A tyrosine on a strand of the bacterial FMN reductase (NADH) RutF offers a binder an aromatic ring to rest against. The site also includes a second tyrosine, glycine-containing loops with accessible backbone, and charged residues on helices. Nothing here has been measured: all structures and outcomes are predictions.

The target: MPVSADNFKKALQLWVSGVAIVTTQSEKHGVRGMTVTAFSSVSAQPPQILVCINQSADTGENIDVSGAFAVNVLNAGQQADSNNFSGGSSQEERFANTVWEIGKFGTPMLSDSIMSLECKVVEKVAAGTHWIIIGEVMEAISRTGEPLLYYRGAYRQLDADV

The starting minibinder, of 79 residues: HPPKISWPEFAKQFLEKIYAESDFAEYLSEQQRKEILEAFQKNDKKLLKKAIAEVTEDFQAYVLRLFENAKRQYKELNQ

Folding the sequences together gives this model.
Amino acid sequence: MPVSADNFKKALQLWVSGVAIVTTQSEKHGVRGMTVTAFSSVSAQPPQILVCINQSADTGENIDVSGAFAVNVLNAGQQADSNNFSGGSSQEERFANTVWEIGKFGTPMLSDSIMSLECKVVEKVAAGTHWIIIGEVMEAISRTGEPLLYYRGAYRQLDADV
Amino acid sequence: HPPKISWPEFAKQFLEKIYAESDFAEYLSEQQRKEILEAFQKNDKKLLKKAIAEVTEDFQAYVLRLFENAKRQYKELNQ
């Protein structure tokens, strides 16, 4: 028998992550975005990453229509943006309360992220309750700053070098 | 006239959307989710604080903000 969902969730709290906002736009649905922690590099050649998005999230549906998305990795000062995109707000409220612009490949890009990746969808794989969305990175923008972290149900920041 | 949607049904739909859109909701057990829903539907902040007493303070604050946002959105819907 696999572990229970509750034991699984308890264990995964110990995996520190960055925090990102996945953003997308389509003519049919407009701009959409959501906070995620399930992000990973996949390959450098070709340059690919993945994100995991709940199958019932409207941002994932918009990605299906557009075929493109951006990953906006947050800096330590963007807890408010993370909260804003974590639910409880309409898509209109999310984008009205953030500074963003459309990138070269048609995705909304947040202006203050430590890193933004514009991606074209390569593949979408069903996995449990989620989609694994693999994207090829078409543009990468980096900025100075420290990352926003999430660990044991709380935002964290880097303190000192080890 | 009565509102177009009841508060208990609005609260249920609100939380279902949160659970679909937020990776942070993964930090709640199924029992906690049931207790949070009950507290929302009863509009009972004390019951809500009890349901989330064992999560981090940051996450408690997040859930309490969701409760206030849900109530605000419901008022706006039924003004």
């Amino acid at each position: 028998m696999p572990v229970s969902a509750d034991n699984f969730k308890k264990a995964l709290q110990l995996w520190v992550s960055g925090v990102a906002i996945v953003t997308t736009q389509s003519e049919k649905h407009g701009v959409r975005g959501m906070t995620v922690t399930a992000f990973s590099s996949v390959s450098a050649q070709p340059p690919q990453i993945l994100v995991c998005i709940n199958q019932s999230a409207d941002t994932g549906e918009n990605i299906d229509v557009s075929g493109a998305f951006a990953v906006n990795v947050l800096n330590a000062g963007q807890q408010a943006d993370s909260n804003n995109f974590s639910g409880g707000s309409s898509q209109e409220e999310r984008f009205a309360n953030t500074v963003w612009e459309i990138g070269k490949f048609g995705t909304p890009m947040l202006s203050d992220s430590i890193m933004s990746l514009e991606c074209k969808v390569v593949e979408k794989v069903a996995a449990g309750t989620h989609w694994i969305i693999i994207g090829e990175v078409m543009e990468a923008i980096s900025r100075t700053g420290e990352p926003l972290l999430y660990y044991r149900g709380a935002y964290r920041q880097l303190d000192a070098d080890v | 006239h009565p509102p177009k949607i009841s508060w208990p049904e609005f609260a249920k739909q609100f939380l279902e959307k949160i659970y679909a859109e937020s990776d942070f909701a993964e930090y709640l057990s199924e029992q906690q989710r049931k207790e949070i829903l009950e507290a929302f539907q009863k509009n009972d902040k004390k019951l809500l604080k009890k349901a989330i007493a064992e999560v981090t303070e940051d996450f408690q604050a997040y859930v309490l903000r969701l409760f206030e946002n849900a109530k605000r959105q419901y008022k706006e819907l039924n003004q």

Each mutant is compared with its parent, the best design up to that point.

## Mutant 1: A20M+F24L

Following A20M+F24L, the target is predicted to be bound worse than by the parent. The binder's Phe24, in helix 2, lies against target Thr35, Thr37, Ser86, Tyr150 and Tyr155, whereas Ala20 only grazes the surface. Leucine probably fills the ring's space poorly, but the mutant cannot be placed reliably, and methionine may share the blame.

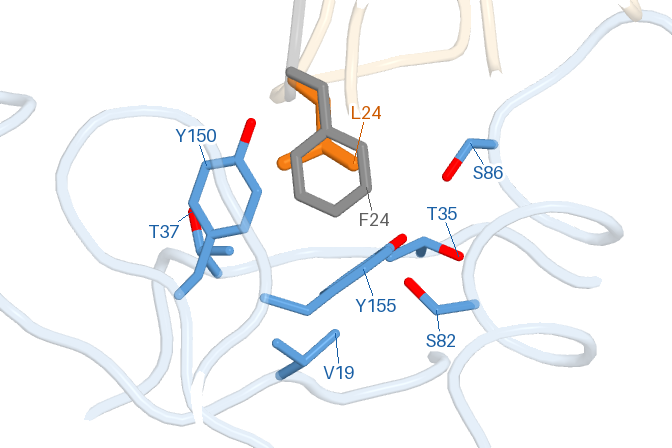
F24L near target Thr37, Tyr150 and Tyr155, with the old side chain gray, the new one orange and target residues blue. Each close-up shows one of several predicted models, with close polar atoms joined by dashes; only those that persist from model to model count as bonds in the text.

## Mutant 2: L28F+Y62M

As a result of L28F+Y62M, predicted affinity decreases. In the parent, the Leu28 backbone hydrogen-bonds to target Lys9, while Tyr62 rests on target Ser86 and bonds to its backbone. Methionine has neither ring nor side-chain donor, a plausible cost, though the new geometry is uncertain.

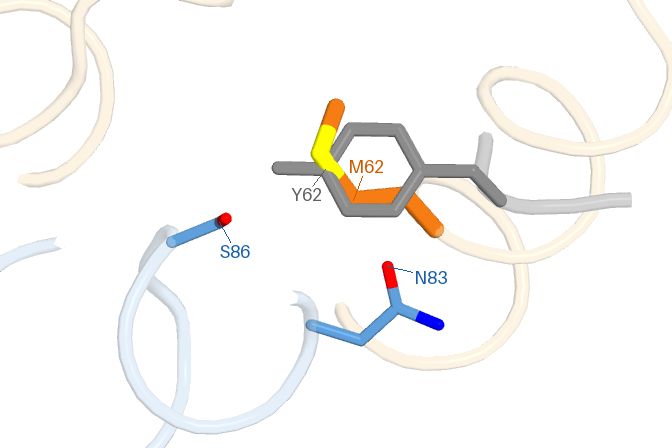
Y62M beside target Asn83 and Ser86.

## Mutant 3: E21W+D58K

With E21W+D58K in place, the binder is expected to underperform the parent. Binder Glu21 forms a salt bridge with target Arg94, and binder Asp58 touches target Ala154. No dependable arrangement emerges for the mutant, but removing the first charge or reversing the second could each be harmful.

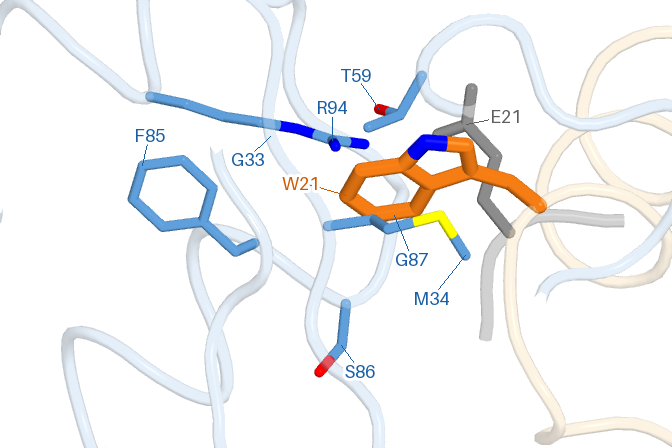
E21W, laid onto the parent's pose, near target Met34, Phe85 and Arg94.

## Mutant 4: E30Y+T56S

Following E30Y+T56S, modelled binding is about as good as that of the parent, which is retained. Tyrosine cannot keep Glu30's salt bridge to target Lys9, while serine could preserve Thr56's hydrogen bond to the target's Gly153 backbone. The bridge may be dispensable, although the mutant's contacts are too uncertain to say.

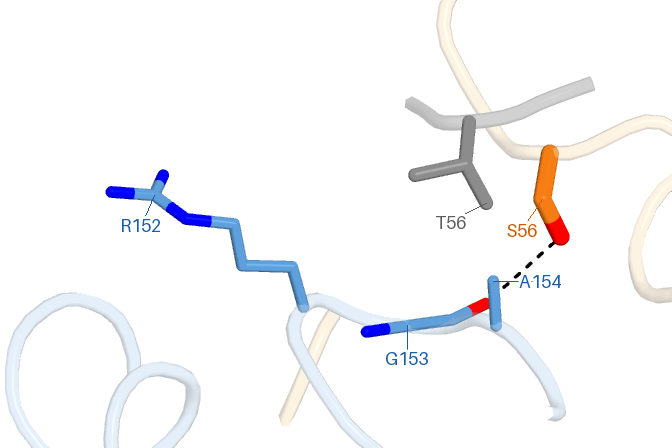
T56S beside target Arg152, Gly153 and Ala154.

## Mutant 5: D58M+N69T

As a result of D58M+N69T, computed affinity falls. Both positions lie in binder helix 5, where Asp58 meets target Ala154 and Asn69 just reaches target Gly88. Suspicion again falls on losing the aspartate, but a double replacement without a trustworthy structure cannot settle the matter.

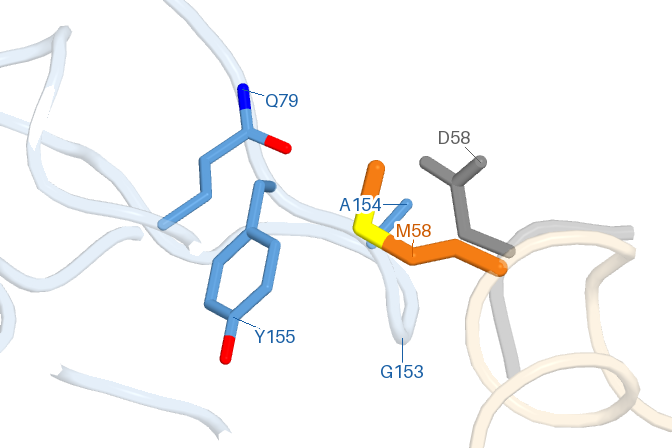
D58M near target Gly153, Ala154 and Tyr155.

## Mutant 6: T56Y+R72Y

With T56Y+R72Y in place, the binder is predicted to fall short of the parent. Tyrosine may be too bulky for the binder loop where Thr56 bonds to target Gly153, and it cannot reproduce Arg72's salt bridge to target Glu93. Where either ring settles is unclear.

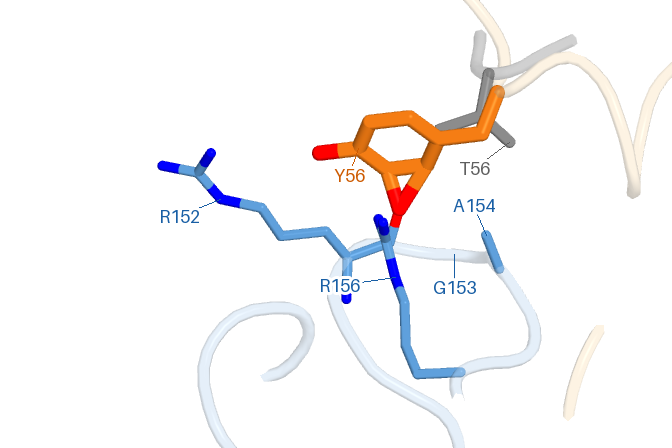
T56Y near target Arg152, Gly153 and Arg156.

## Mutant 7: D23P+F59I

Following D23P+F59I, the target is predicted to be bound far better, and this mutant becomes the parent. At the start of binder helix 2, Asp23 touches target Val36 and hydrogen-bonds to Thr37; proline instead packs against Thr35 and Thr37. In helix 5, Ile59 settles on target Gly153, which Phe59 only brushes, and binder Asp58 gains a hydrogen bond to the target's Tyr155 backbone.

Proline may steady the helix start and avoid the cost of burying a charge, while isoleucine may seat helix 5 better. Neither can be credited alone.

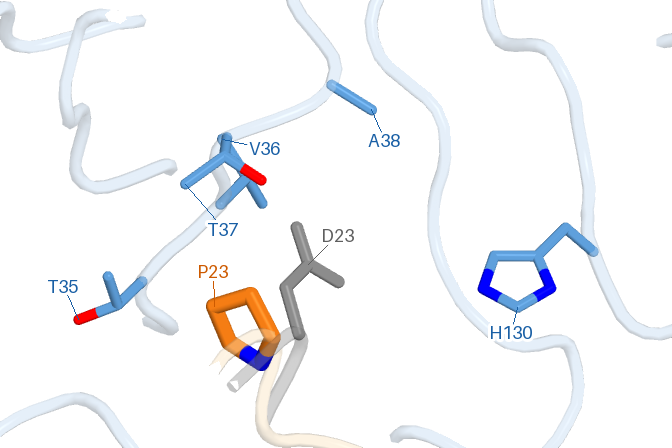
D23P against target Thr35, Val36 and Thr37.

## Mutant 8: Y27V+Q73L

After Y27V+Q73L, predicted affinity holds, and the parent stays. Tyr27, in binder helix 2, spans target Gln13, Tyr150, Arg152 and Gly153, but valine reaches only Gln13. Leu73 gives up a hydrogen bond to target Gly88, and binder Glu21 and Ser22 lose contacts too. New bonds from binder Arg65 and Asn69 to target Asn83 and Gly87 may compensate.

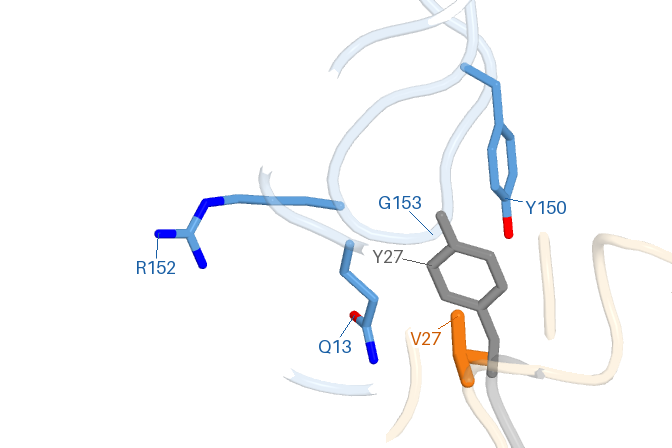
Y27V among target Gln13, Tyr150, Arg152 and Gly153.

## Mutant 9: D58F+N69Y

With D58F+N69Y in place, the binder underperforms the parent in the prediction. Phe58 lies against target Tyr150, Ala154 and Tyr155, and Tyr69 hydrogen-bonds to target Ser90 and Glu93. However, the aspartate's bond to the Tyr155 backbone disappears, and binder Phe14, Tyr62 and Gln73 lose contacts with target Ser86 or Gly88. The large rings seem to win contacts at the expense of existing ones.

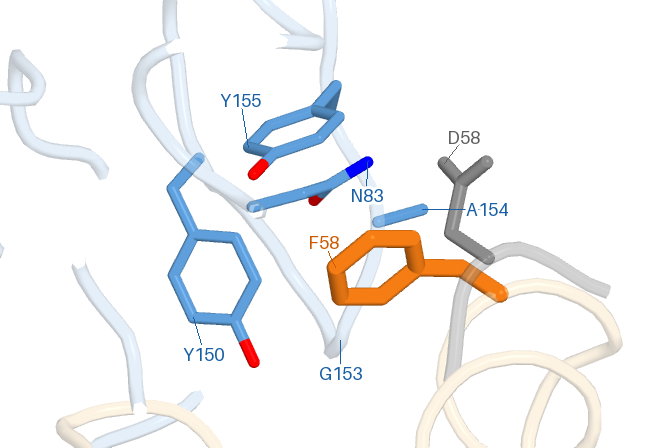
D58F beside target Tyr150, Ala154 and Tyr155.

## Mutant 10: E26W+K49E

Following E26W+K49E, the target is expected to be bound about as well as before, so neither replacement is kept. In binder helix 2, Glu26 hardly reaches the target, whereas tryptophan covers target Phe8, Lys9 and Leu12. Binder position 49 makes no lasting contact either way. Added contact need not mean better predicted binding.

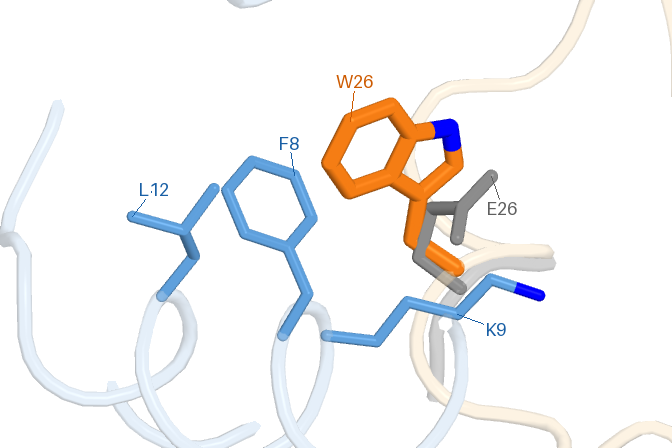
E26W against target Phe8, Lys9 and Leu12.

## Mutant 11: R33I+Y62W

As a result of R33I+Y62W, computed affinity increases, and both replacements carry forward. Isoleucine removes a positive charge in binder helix 3 close to target Lys9, probably easing repulsion. Trp62 keeps the hydrogen bond to the target's Ser86 backbone, though not tyrosine's packing there. Elsewhere, binder Asn69 gains a bond to target Gly87 as binder Ser22 loses one to Ser86. Either replacement could drive the gain.

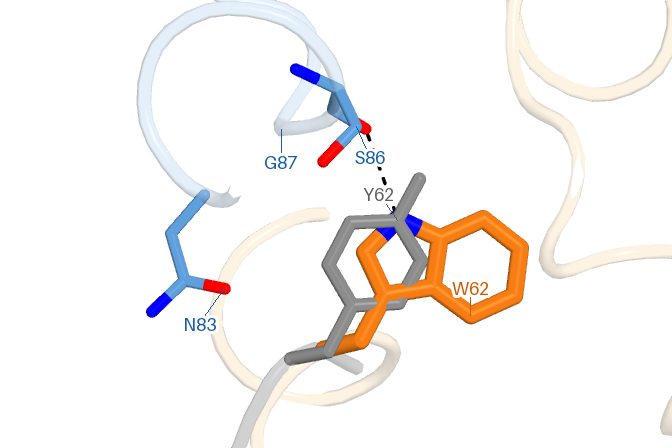
Y62W beside target Asn83, Ser86 and Gly87.

## Mutant 12: E21L

With E21L in place, the binder is predicted to do worse than the parent. Leucine still touches target Ala57 from binder helix 1, but the salt bridge to target Arg94 is gone, as is the one between binder Lys17 and target Asp58. This single replacement suggests that these pairings outweigh any repulsion between Glu21 and the target's Asp58.

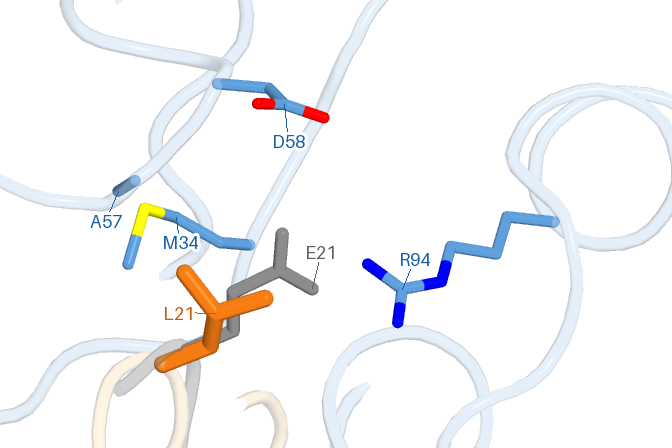
E21L near target Ala57, Asp58 and Arg94.

## Mutant 13: E26W+V55A

Following E26W+V55A, modelled binding is level with that of the parent, which stands. Trp26 now rests on target Phe8, and its backbone bonds to target Gln13, while binder loop position 55 stays out of steady contact. With a second partner, then, this tryptophan again brings no evident benefit.

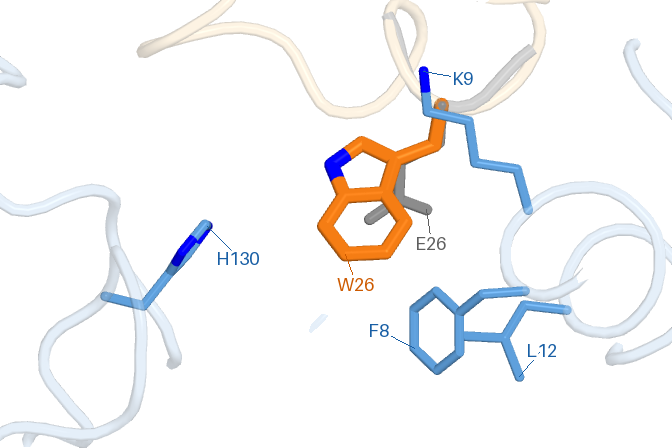
E26W near target Phe8, Lys9, Leu12 and His130.

## Mutant 14: I59L+R65A

After I59L+R65A, expected affinity holds, and the parent is unchanged. Leucine meets target Gly153 just as isoleucine does. Alanine forfeits the packing and hydrogen bond between binder Arg65 and target Asn83, so that contact appears to matter little, unless leucine offsets its loss.

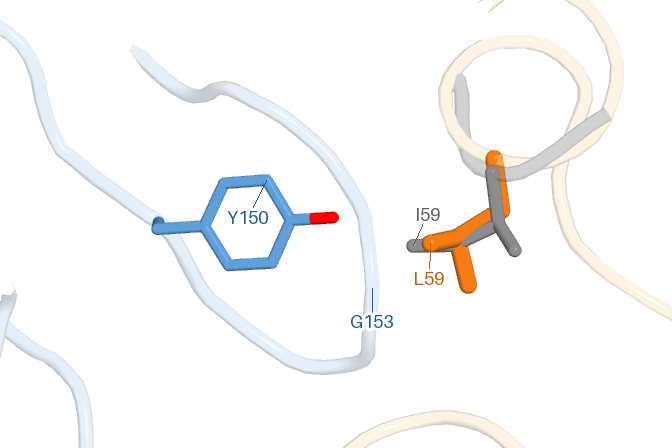
I59L beside target Tyr150 and Gly153.

## Mutant 15: I18A

With I18A in place, the binder is predicted to outperform the parent and takes its place. In binder helix 1, Ile18 touches target Gly88, whereas alanine sits against Gly87. Binder Leu66 and Asn69 lose their contacts with Gly87, so contacts alone do not explain the gain. Perhaps a methyl group fits more comfortably against this glycine loop than a branched chain does.

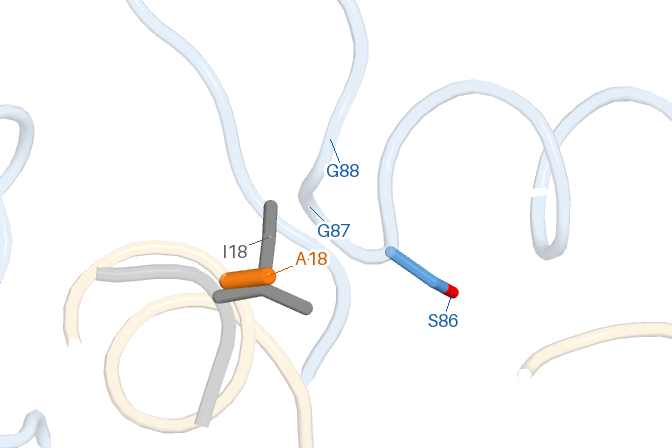
I18A against target Ser86, Gly87 and Gly88.

## Mutant 16: Y27K+D58N

Following Y27K+D58N, the target is predicted to be bound far worse than by the parent. Lys27 still reaches target Gln13, Tyr150 and Gly153 but loses Arg152, whose positive charge may repel it. Asn58 touches target Tyr155 but lacks the aspartate's bond to that backbone and its contact with Ala154. Since valine at 27 is tolerated in mutant 8, the new charge or the lost aspartate is a likelier cause than the missing ring alone.

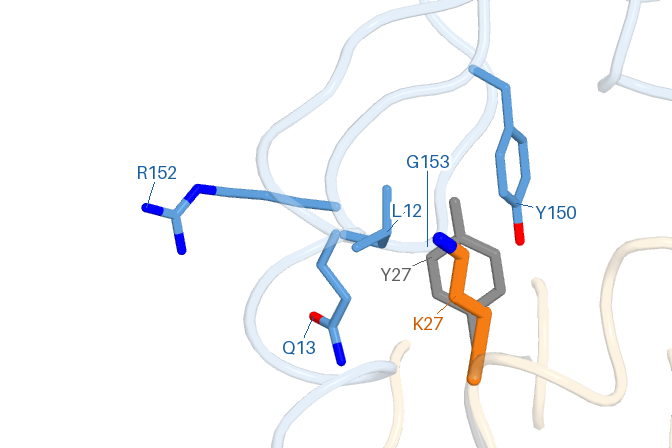
Y27K among target Gln13, Tyr150, Arg152 and Gly153.

## The resulting design

The best design overall is mutant 15, which carries I18A+D23P+R33I+F59I+Y62W. It is predicted to bind far better than the start, with a confidently modelled interface.

Its sequence: HPPKISWPEFAKQFLEKAYAESPFAEYLSEQQIKEILEAFQKNDKKLLKKAIAEVTEDIQAWVLRLFENAKRQYKELNQ

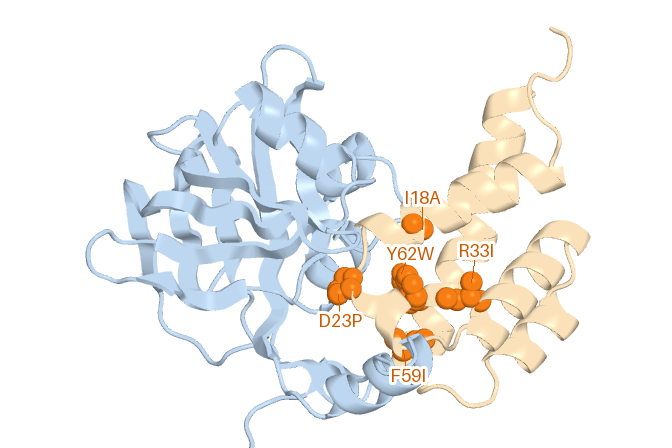
The whole final complex, with the target pale blue, the binder pale orange and side chains that differ from the start as orange spheres.

## What RutF wants from a binder

The predictions favor a nonpolar center, with binder Phe24 against target Tyr150 and Tyr155, and the pairing of Pro23 on target Thr35 to Thr37 with isoleucine or leucine at 59 on target Gly153. Along the target's Ser86 to Gly88 loop, they favor a small residue at binder position 18 and an aromatic hydrogen-bond donor at 62.

Among the binder's charges, they favor Glu21 facing target Arg94, a neutral residue at 33 near target Lys9, and Asp58 at the target's Tyr155 backbone. Every mutant lacking that aspartate fares worse, though only positions 18 and 21 are tested alone. The predictions argue against hydrophobic residues at 21 or 58, probably against lysine at 27, and against adding bulk merely to make more contact.